# Mutating a nanobody against a Halomarina DUF7344 protein

The target is a protein from the salt-loving archaeon Halomarina that contains DUF7344, a domain of unknown function. The sequence used here may cover just one domain of the protein.

Target sequence: MSSQIAASSVFAESSTPSSELVGRVLSDARRRALLRVLDGRTHVLELDRVAELVVAEELDGDWSRFDEERFDCVLVSLYREHLPLLDEAGFVDLDRTENGVFVHPDADLLDRVL

The site is a largely helical surface with flanking loops, where charged and hydrophobic side chains mix. The binder is a 121-residue nanobody, numbered straight along the chain rather than by an antibody scheme.

Starting nanobody: QVQLVESGGGLVQAGGSLRLSCAASGYTSSIFLMGWFRQAPGKEREGVAAMVLDTGTALYADSVKGRFTISRDKGKNTVYLQMDSLKPEDTATYYCAASRRLGGDPGWDQWGQGTQVTVSS

In silico complex, binder last:
């Protein structure tokens, strides 16, 4: 029995998402834009700033397409769906506080996957 | 407090090119967008191009898309506007502006003094 390599893999397991979970994260265009926005970051960001960055990515160079309804829709989807999935996968720590919602990217994991 | 200084304006014949630059100094860590607006005599000021400084994402007005290019020096708070295929209709005072947020004119709170661009036919 090779006892062995599996034991040290278990100790690293919490920081390494399954390929299935990574596939779920990558399956959505907004989540891919979100990952591009977060790539290379070591600093915490407020949810509103993350939403602004994602909106800017989705405008695809067209300044006239911005409106506050688009921003609100993006913000809600990030909060309710996309950031929780990234948090589950370990790409971010999502911190919900009385002073706001904060996103802490895991720069090492983002670099390895992207 | 942020200071914005434009340069590069001038007189050029139709079909020609100019490159504007805008250097930001002071409390620049607060800047989310830098961009260019223009105003011709008797007309409203209009947005031309903007860049998210964090990501380098560029945004353009329809009237200049394909002819103008916004760019920047990474690591410096200087943005450029390359203006190609200039038309007499592009004649205006061009202003650099900065914003702490994504948005239109109401969010832009820092402005340069302007540089004149004149395109002769």
């Amino acid at each position: 029995m090779s006892s062995q390599i599996a034991a040290s893999s278990v100790f690293a397991e919490s920081s390494t998402p399954s390929s299935e979970l990574v596939g779920r994260v990558l399956s959505d265009a907004r989540r891919r834009a979100l990952l591009r926005v977060l790539d290379g970051r070591t600093h915490v960001l407020e949810l509103d700033r993350v939403a602004e960055l994602v909106v800017a990515e989705e405008l695809d160079g067209d300044w006239s397409r911005f409106d506050e309804e688009r921003f609100d829709c993006v913000l809600v989807s990030l909060y309710r769906e996309h950031l929780p999935l990234l948090d589950e996968a370990g790409f971010v720590d999502l911190d919900r506080t009385e002073n706001g919602v904060f996103v802490h990217p895991d720069a090492d994991l983002l670099d390895r996957v992207l | 407090q942020v200071q914005l200084v434009e340069s590069g304006g001038g007189l050029v014949q139709a079909g020609g090119s100019l490159r504007l630059s805008c250097a930001a100094s002071g409390y620049t860590s607060s800047i989310f967008l830098m961009g260019w607006f223009r105003q011709a005599p008797g007309k409203e000021r209009e947005g031309v191009a903007a860049m998210v400084l964090d990501t380098g994402t560029a945004l353009y007005a329809d009237s200049v898309k394909g002819r103008f290019t916004i760019s920047r020096d990474k690591g410096k708070n200087t943005v450029y506007l390359q203006m190609d295929s200039l038309k007499p209709e592009d004649t205006a005072t061009y202003y650099c502006a900065a914003s702490r947020r994504l948005g239109g004119d109401p969010g832009w709170d820092q402005w340069g003094q302007g540089t004149q661009v004149t395109v002769s036919s």

Every structure and every effect on binding described here comes from computation, with no experiment behind it.

In the starting model, the nanobody's Phe32 lies against target Arg49, Glu52 and Leu53. Its Phe37, Ala50, Leu59 and Trp108 gather around target Trp63, while its Leu102 reaches target Glu52, Val55 and Phe66. All mutations are in the nanobody. Each mutant is built on and compared with the baseline, the best design so far, which at first is the starting nanobody.

1. G103P, in CDR3, comes out far behind in the prediction. Gly103 only grazes target Phe66, yet with proline there the model cannot place the nanobody with confidence. Glycine allows backbone angles that proline's ring forbids, so the likely cost lies in the shape of the loop.

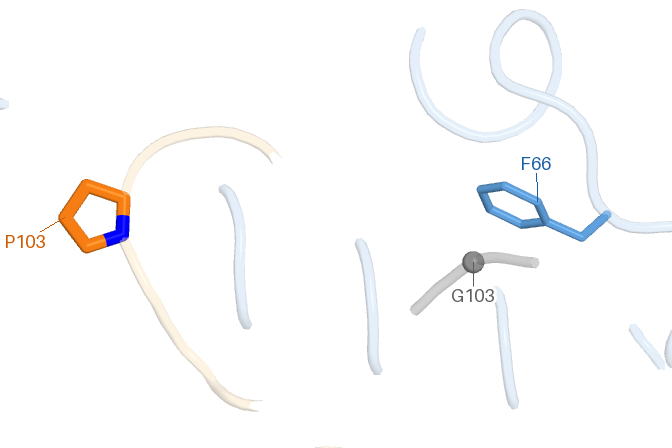
G103P near target Phe66, laid onto the baseline's pose, with the old side chain in gray, the new one in orange and target residues in blue. Here and below, any dashes link polar atoms that lie close in one sampled model; only those that persist from model to model count as bonds in the text.

2. L33T/G103P also lands far behind the baseline. Leu33, in CDR1, has no consistent contact with the target, and swapping it for the smaller, polar threonine does not restore a reliable pose. Since G103P alone does comparable damage, this mutant says little about position 33.

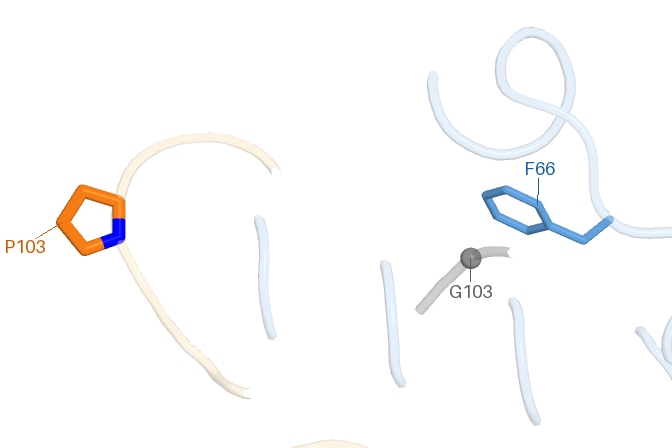
G103P beside target Phe66, with the double mutant overlaid on the baseline's pose.

3. D105P, in CDR3, comes out ahead in the prediction. Neither aspartate nor proline holds a steady contact here, but the nanobody's Arg101 now rests against target Glu52. The effect is probably indirect: the mutation may alter how the loop sits, and it removes a negative charge from a binder approaching an acidic target. D105P joins the baseline.

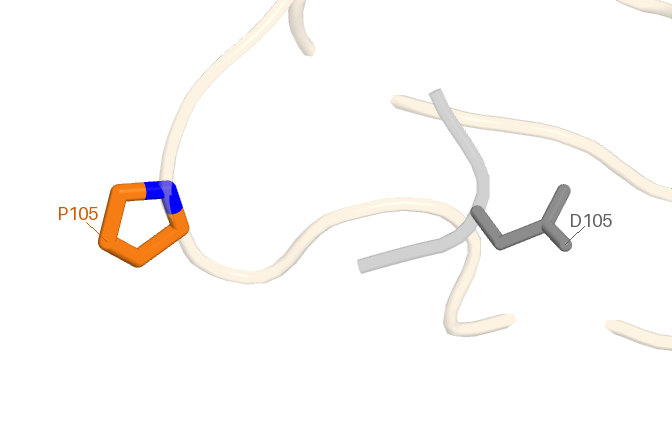
D105P, with the preceding design laid onto the mutant's pose and no target residue near enough to draw.

4. With F32D/W108F, the prediction falls far behind, and no dependable pose remains. In CDR1, the ring of Phe32 had covered target Arg49, Glu52 and Leu53, and aspartate puts a short, negative side chain in its place. In CDR3, phenylalanine offers less surface than Trp108 did to target Trp63. Either change could be responsible, or both.

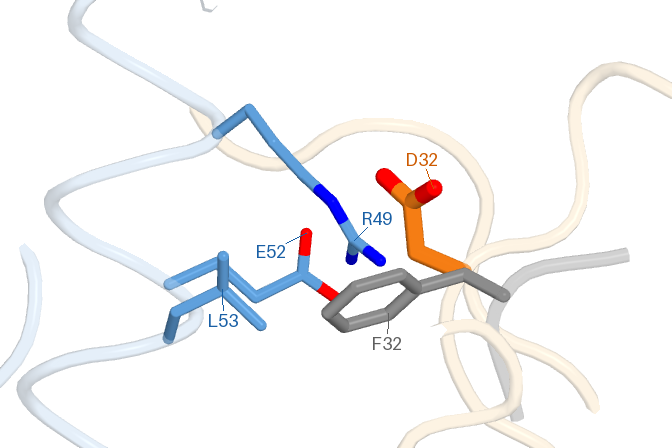
F32D with target Arg49, Glu52 and Leu53.

5. F32V/A58S ends up far behind as well. Valine is hydrophobic, but it is probably too short to span the patch that Phe32 covers. Ala58, in CDR2, only brushes target Gly61, and serine adds a hydroxyl there. The pose becomes uncertain, and although Phe32 has more contact to lose, the two effects cannot be separated.

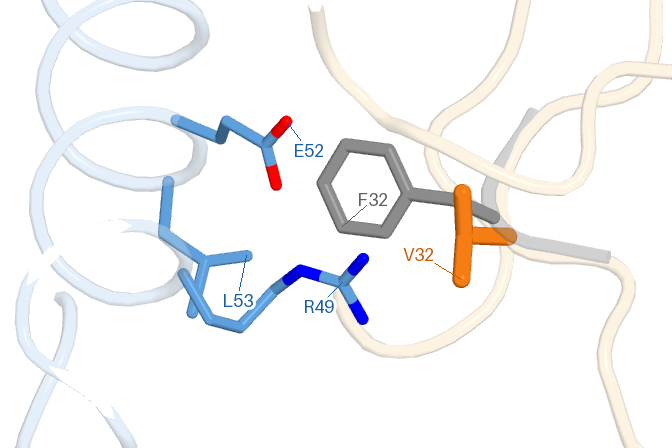
F32V against target Arg49, Glu52 and Leu53, shown on the baseline's pose.

6. L59F/G104T trails the baseline by a wide margin in the prediction. The nanobody's Leu59, in CDR2, nestles against target Leu59, Gly61 and Trp63, while its Gly104, in CDR3, makes a backbone hydrogen bond to target Glu68. A rigid ring might crowd the first spot, and a branched threonine might strain the loop at the second. Without a convincing pose, neither idea can be checked.

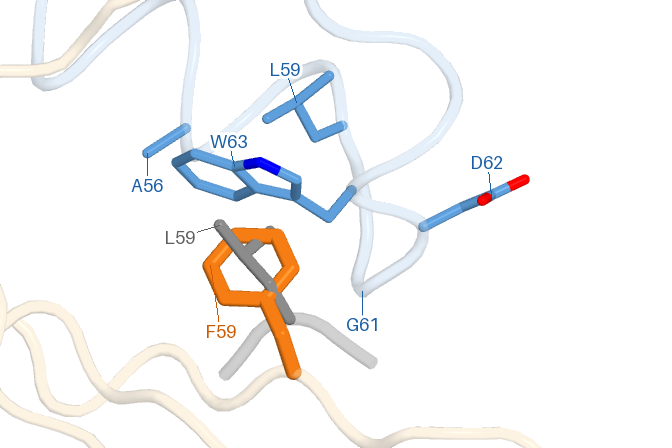
L59F among target Ala56, Leu59, Gly61, Asp62 and Trp63.

7. F32L comes out far behind. Leucine keeps the hydrophobic character of Phe32, yet this mutation alone is enough to leave the model unsure where the nanobody binds. The surface formed by target Arg49, Glu52 and Leu53 seems to need more than a greasy side chain, plausibly the breadth and flatness of a phenyl ring.

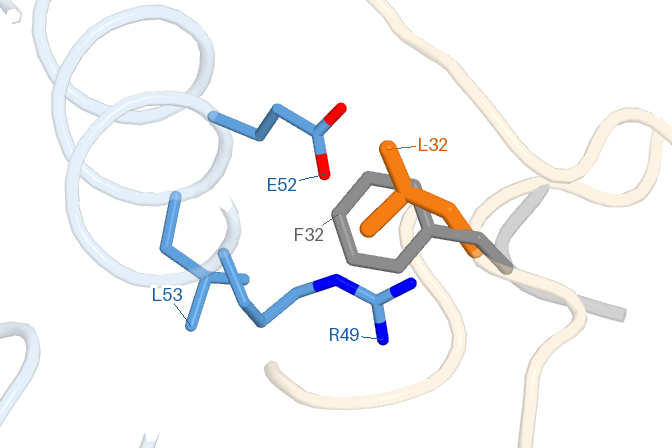
F32L facing target Arg49, Glu52 and Leu53.

8. For F32L/D54S, the prediction is again far behind, with no trustworthy pose. In the baseline, Asp54 of CDR2 forms a salt bridge with target Arg41 and touches target Leu53. Neutral serine cannot make that charge pair. F32L is already so costly by itself, however, that the value of the salt bridge stays unknown.

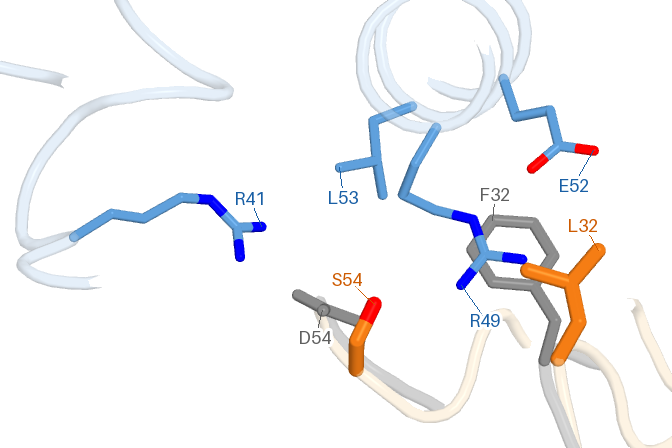
F32L and D54S with target Arg41, Arg49, Glu52 and Leu53, overlaid on the baseline's pose.

9. F32Y/G104N finishes far behind the baseline. Tyrosine keeps the ring that meets target Arg49, Glu52 and Leu53 but adds a hydroxyl. Asparagine adds a side chain where Gly104 bonds through its backbone to target Glu68. The model settles on no clear arrangement, and this pair alone cannot show which mutation is the cause.

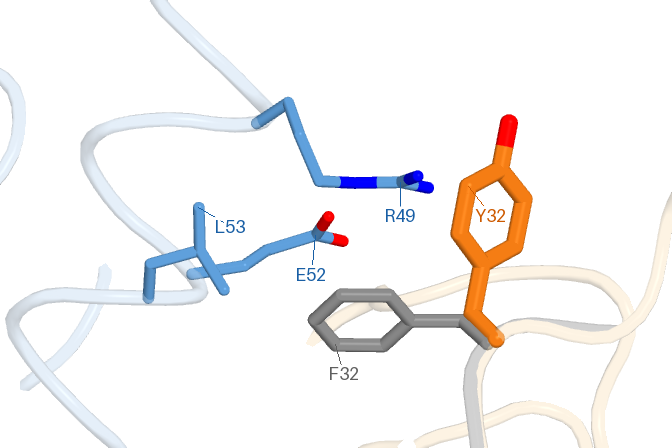
F32Y near target Arg49, Glu52 and Leu53, placed on the baseline's pose.

10. A50S, in CDR2, puts the design far behind in the prediction. The methyl group of Ala50 presses against target Trp63, and adding a single oxygen is enough to unsettle the pose. A reasonable reading is that the space beside the tryptophan is tight and nonpolar, leaving a hydroxyl with little room or no partner.

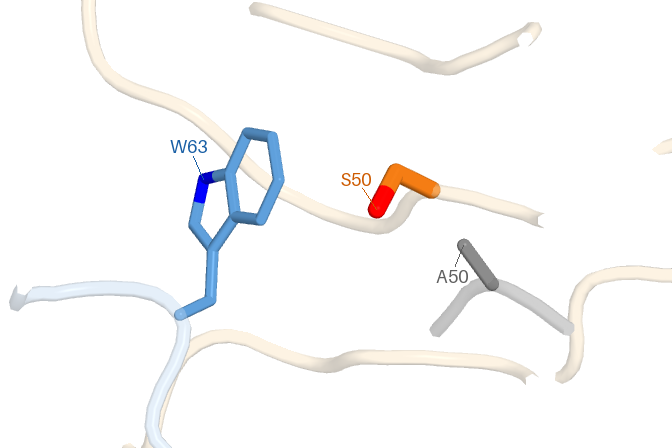
A50S next to target Trp63.

11. L59I comes out far behind, and the model loses confidence in the pose. Isoleucine has the same atoms as leucine but branches closer to the backbone. The nanobody's fit against target Leu59, Gly61 and Trp63 therefore appears to depend on side-chain shape as well as hydrophobicity.

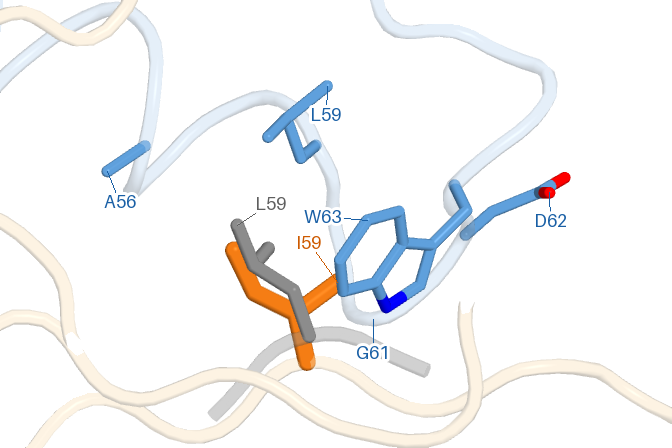
L59I with target Ala56, Leu59, Gly61, Asp62 and Trp63.

12. L102I, in CDR3, drops far behind in the prediction. Here the pose holds: isoleucine keeps leucine's packing against target Glu52, Val55 and Phe66 and adds Ala56. But the backbone hydrogen bonds from position 102 to target Glu52 and from Arg100 to target Arg49 disappear. The nanobody's Arg101 picks up target Phe71, and its Gly104 now bonds to the backbone of target Glu68 in place of its earlier link to that residue. The new branching seems to shift the loop, and the added packing does not make up for it.

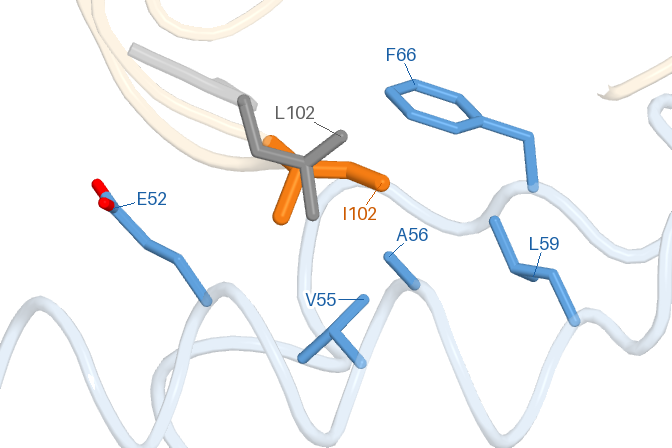
L102I among target Glu52, Val55, Ala56, Leu59 and Phe66.

13. R100D/P106T, both in CDR3, moves ahead of the baseline in the prediction. Asp100 keeps the backbone hydrogen bond that Arg100 made to target Arg49, and position 106 has no lasting contact before or after. Elsewhere, the nanobody's Arg101 loses its packing and salt bridge with target Glu52, and its Gly104 loses the bond to target Glu68, so these contacts do not explain the gain. A negative charge may suit the neighborhood of Arg49, or threonine may relax the loop, but neither mutation is tested alone. Both are carried forward alongside D105P.

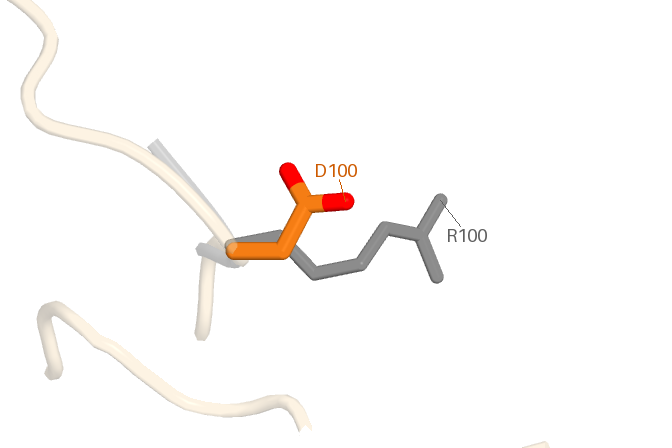
R100D, with no target residue close enough to be drawn.

14. F32Y, now on its own, comes out far behind. Tyrosine still lies against target Arg49, Glu52 and Leu53, but two other contacts go: Asp54 no longer touches target Leu53, and Leu102 loses its backbone hydrogen bond to target Glu52. The extra hydroxyl may nudge the interface out of register. Together with F32L, this suggests a need for phenylalanine's particular size and shape.

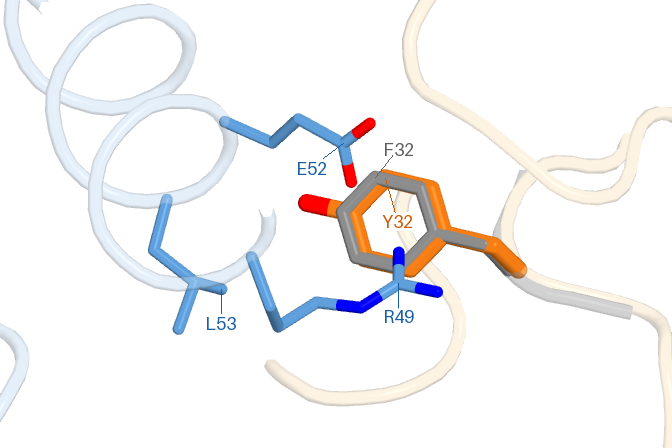
F32Y alongside target Arg49, Glu52 and Leu53.

15. P105W comes out about level with the baseline in the prediction. Tryptophan reaches target Trp63, whereas Pro105 makes no steady contact, but the added packing brings no clear gain. Position 105 seems to tolerate very different side chains, which hints that losing the original aspartate mattered more than proline's rigidity. Pro105 stays.

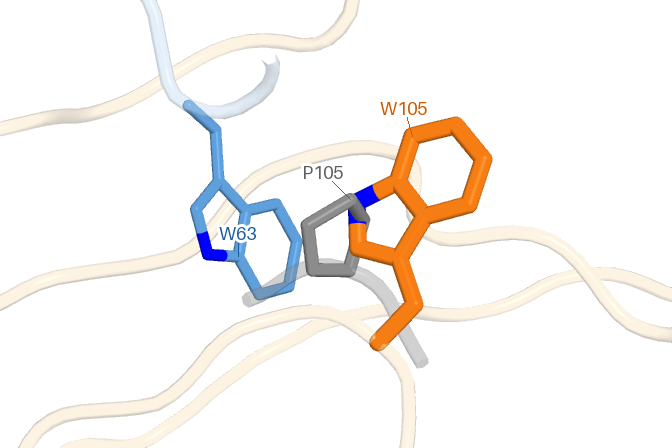
P105W beside target Trp63.

16. G103K leaves the design far behind, without a credible pose. In the current baseline, Gly103 makes a backbone hydrogen bond to target Trp63. Lysine is much less restrictive than proline and its charge might suit an acidic target, yet it fares poorly too. The likeliest explanation is that this turn needs glycine's backbone freedom or has no room for a side chain.

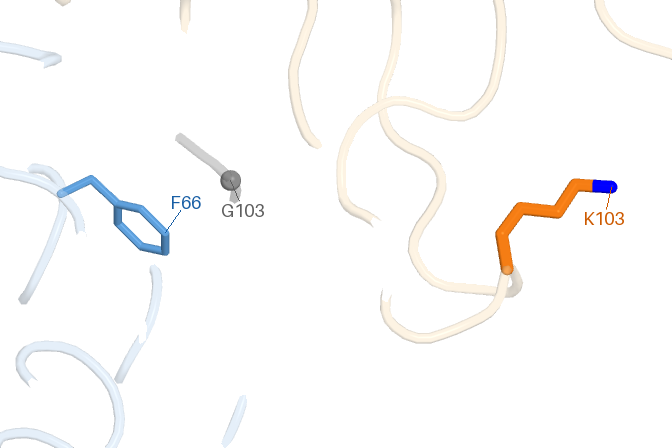
G103K near target Phe66, superimposed on the baseline's pose.

17. L59T/G103Y is predicted to fall far behind. Threonine puts a shorter, polar, branched side chain against target Leu59, Gly61 and Trp63, and tyrosine adds bulk where Gly103 bonds to that same tryptophan. No firm pose emerges. The blame cannot be divided, though single mutations at both positions have already proved costly.

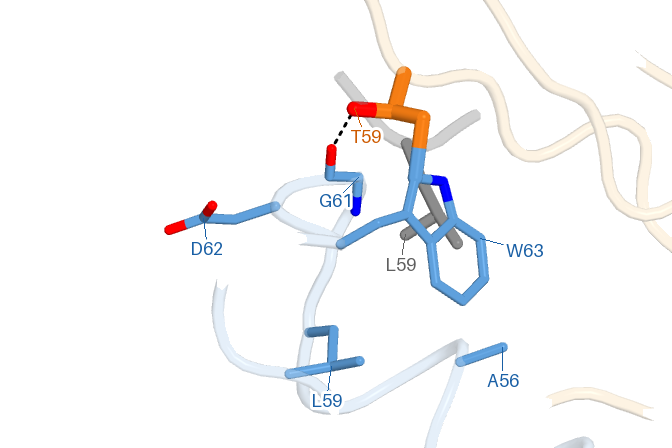
L59T with target Ala56, Leu59, Gly61, Asp62 and Trp63.

The best design overall is mutant 13, which carries R100D/D105P/P106T. It comes out far ahead of the starting nanobody in the prediction, with a confidently modelled interface.

Final nanobody: QVQLVESGGGLVQAGGSLRLSCAASGYTSSIFLMGWFRQAPGKEREGVAAMVLDTGTALYADSVKGRFTISRDKGKNTVYLQMDSLKPEDTATYYCAASDRLGGPTGWDQWGQGTQVTVSS

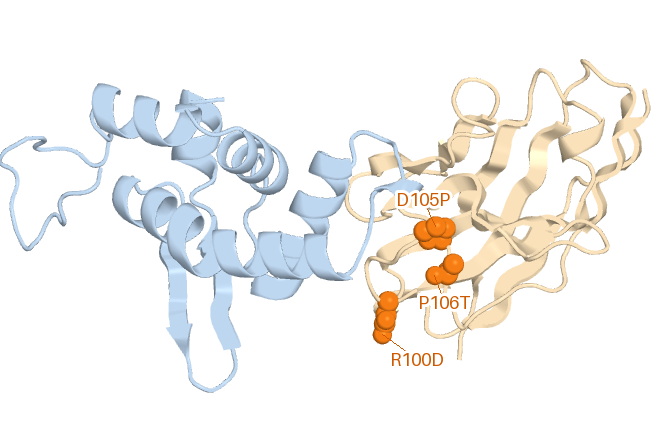
The whole final complex, with the target in pale blue, the nanobody in pale orange and the side chains that differ from the start as orange spheres.

What does this target want from a binder? The predictions favor a close hydrophobic fit at three places. Target Arg49, Glu52 and Leu53 prefer phenylalanine at binder position 32. Target Trp63 prefers the small, nonpolar Ala50 and the particular shape of the binder's Leu59, with Phe37 and Trp108 completing its surroundings. Target Glu52, Val55, Ala56 and Phe66 prefer leucine at binder position 102.

Backbone hydrogen bonds support this packing in the model: from the binder's Tyr60 to target Gly61 and Trp63, from Asp100 to target Arg49, from Leu102 to target Glu52, and from Gly103 to target Trp63. The salt bridge between the binder's Asp54 and target Arg41 is a sensible one to keep, although positions 54, 104 and 108 are never changed alone. The binder's Asp62 still sits near the target's own Asp62, a possible repulsion that remains untested.

The predictions argue against replacing Gly103, and against even mild-looking swaps at binder positions 32, 50, 59 and 102, such as an added hydroxyl or isoleucine for leucine. They favor changes in CDR3 where side chains make no steady contact with the target, here Asp100 with Thr106, and proline or tryptophan in place of Asp105.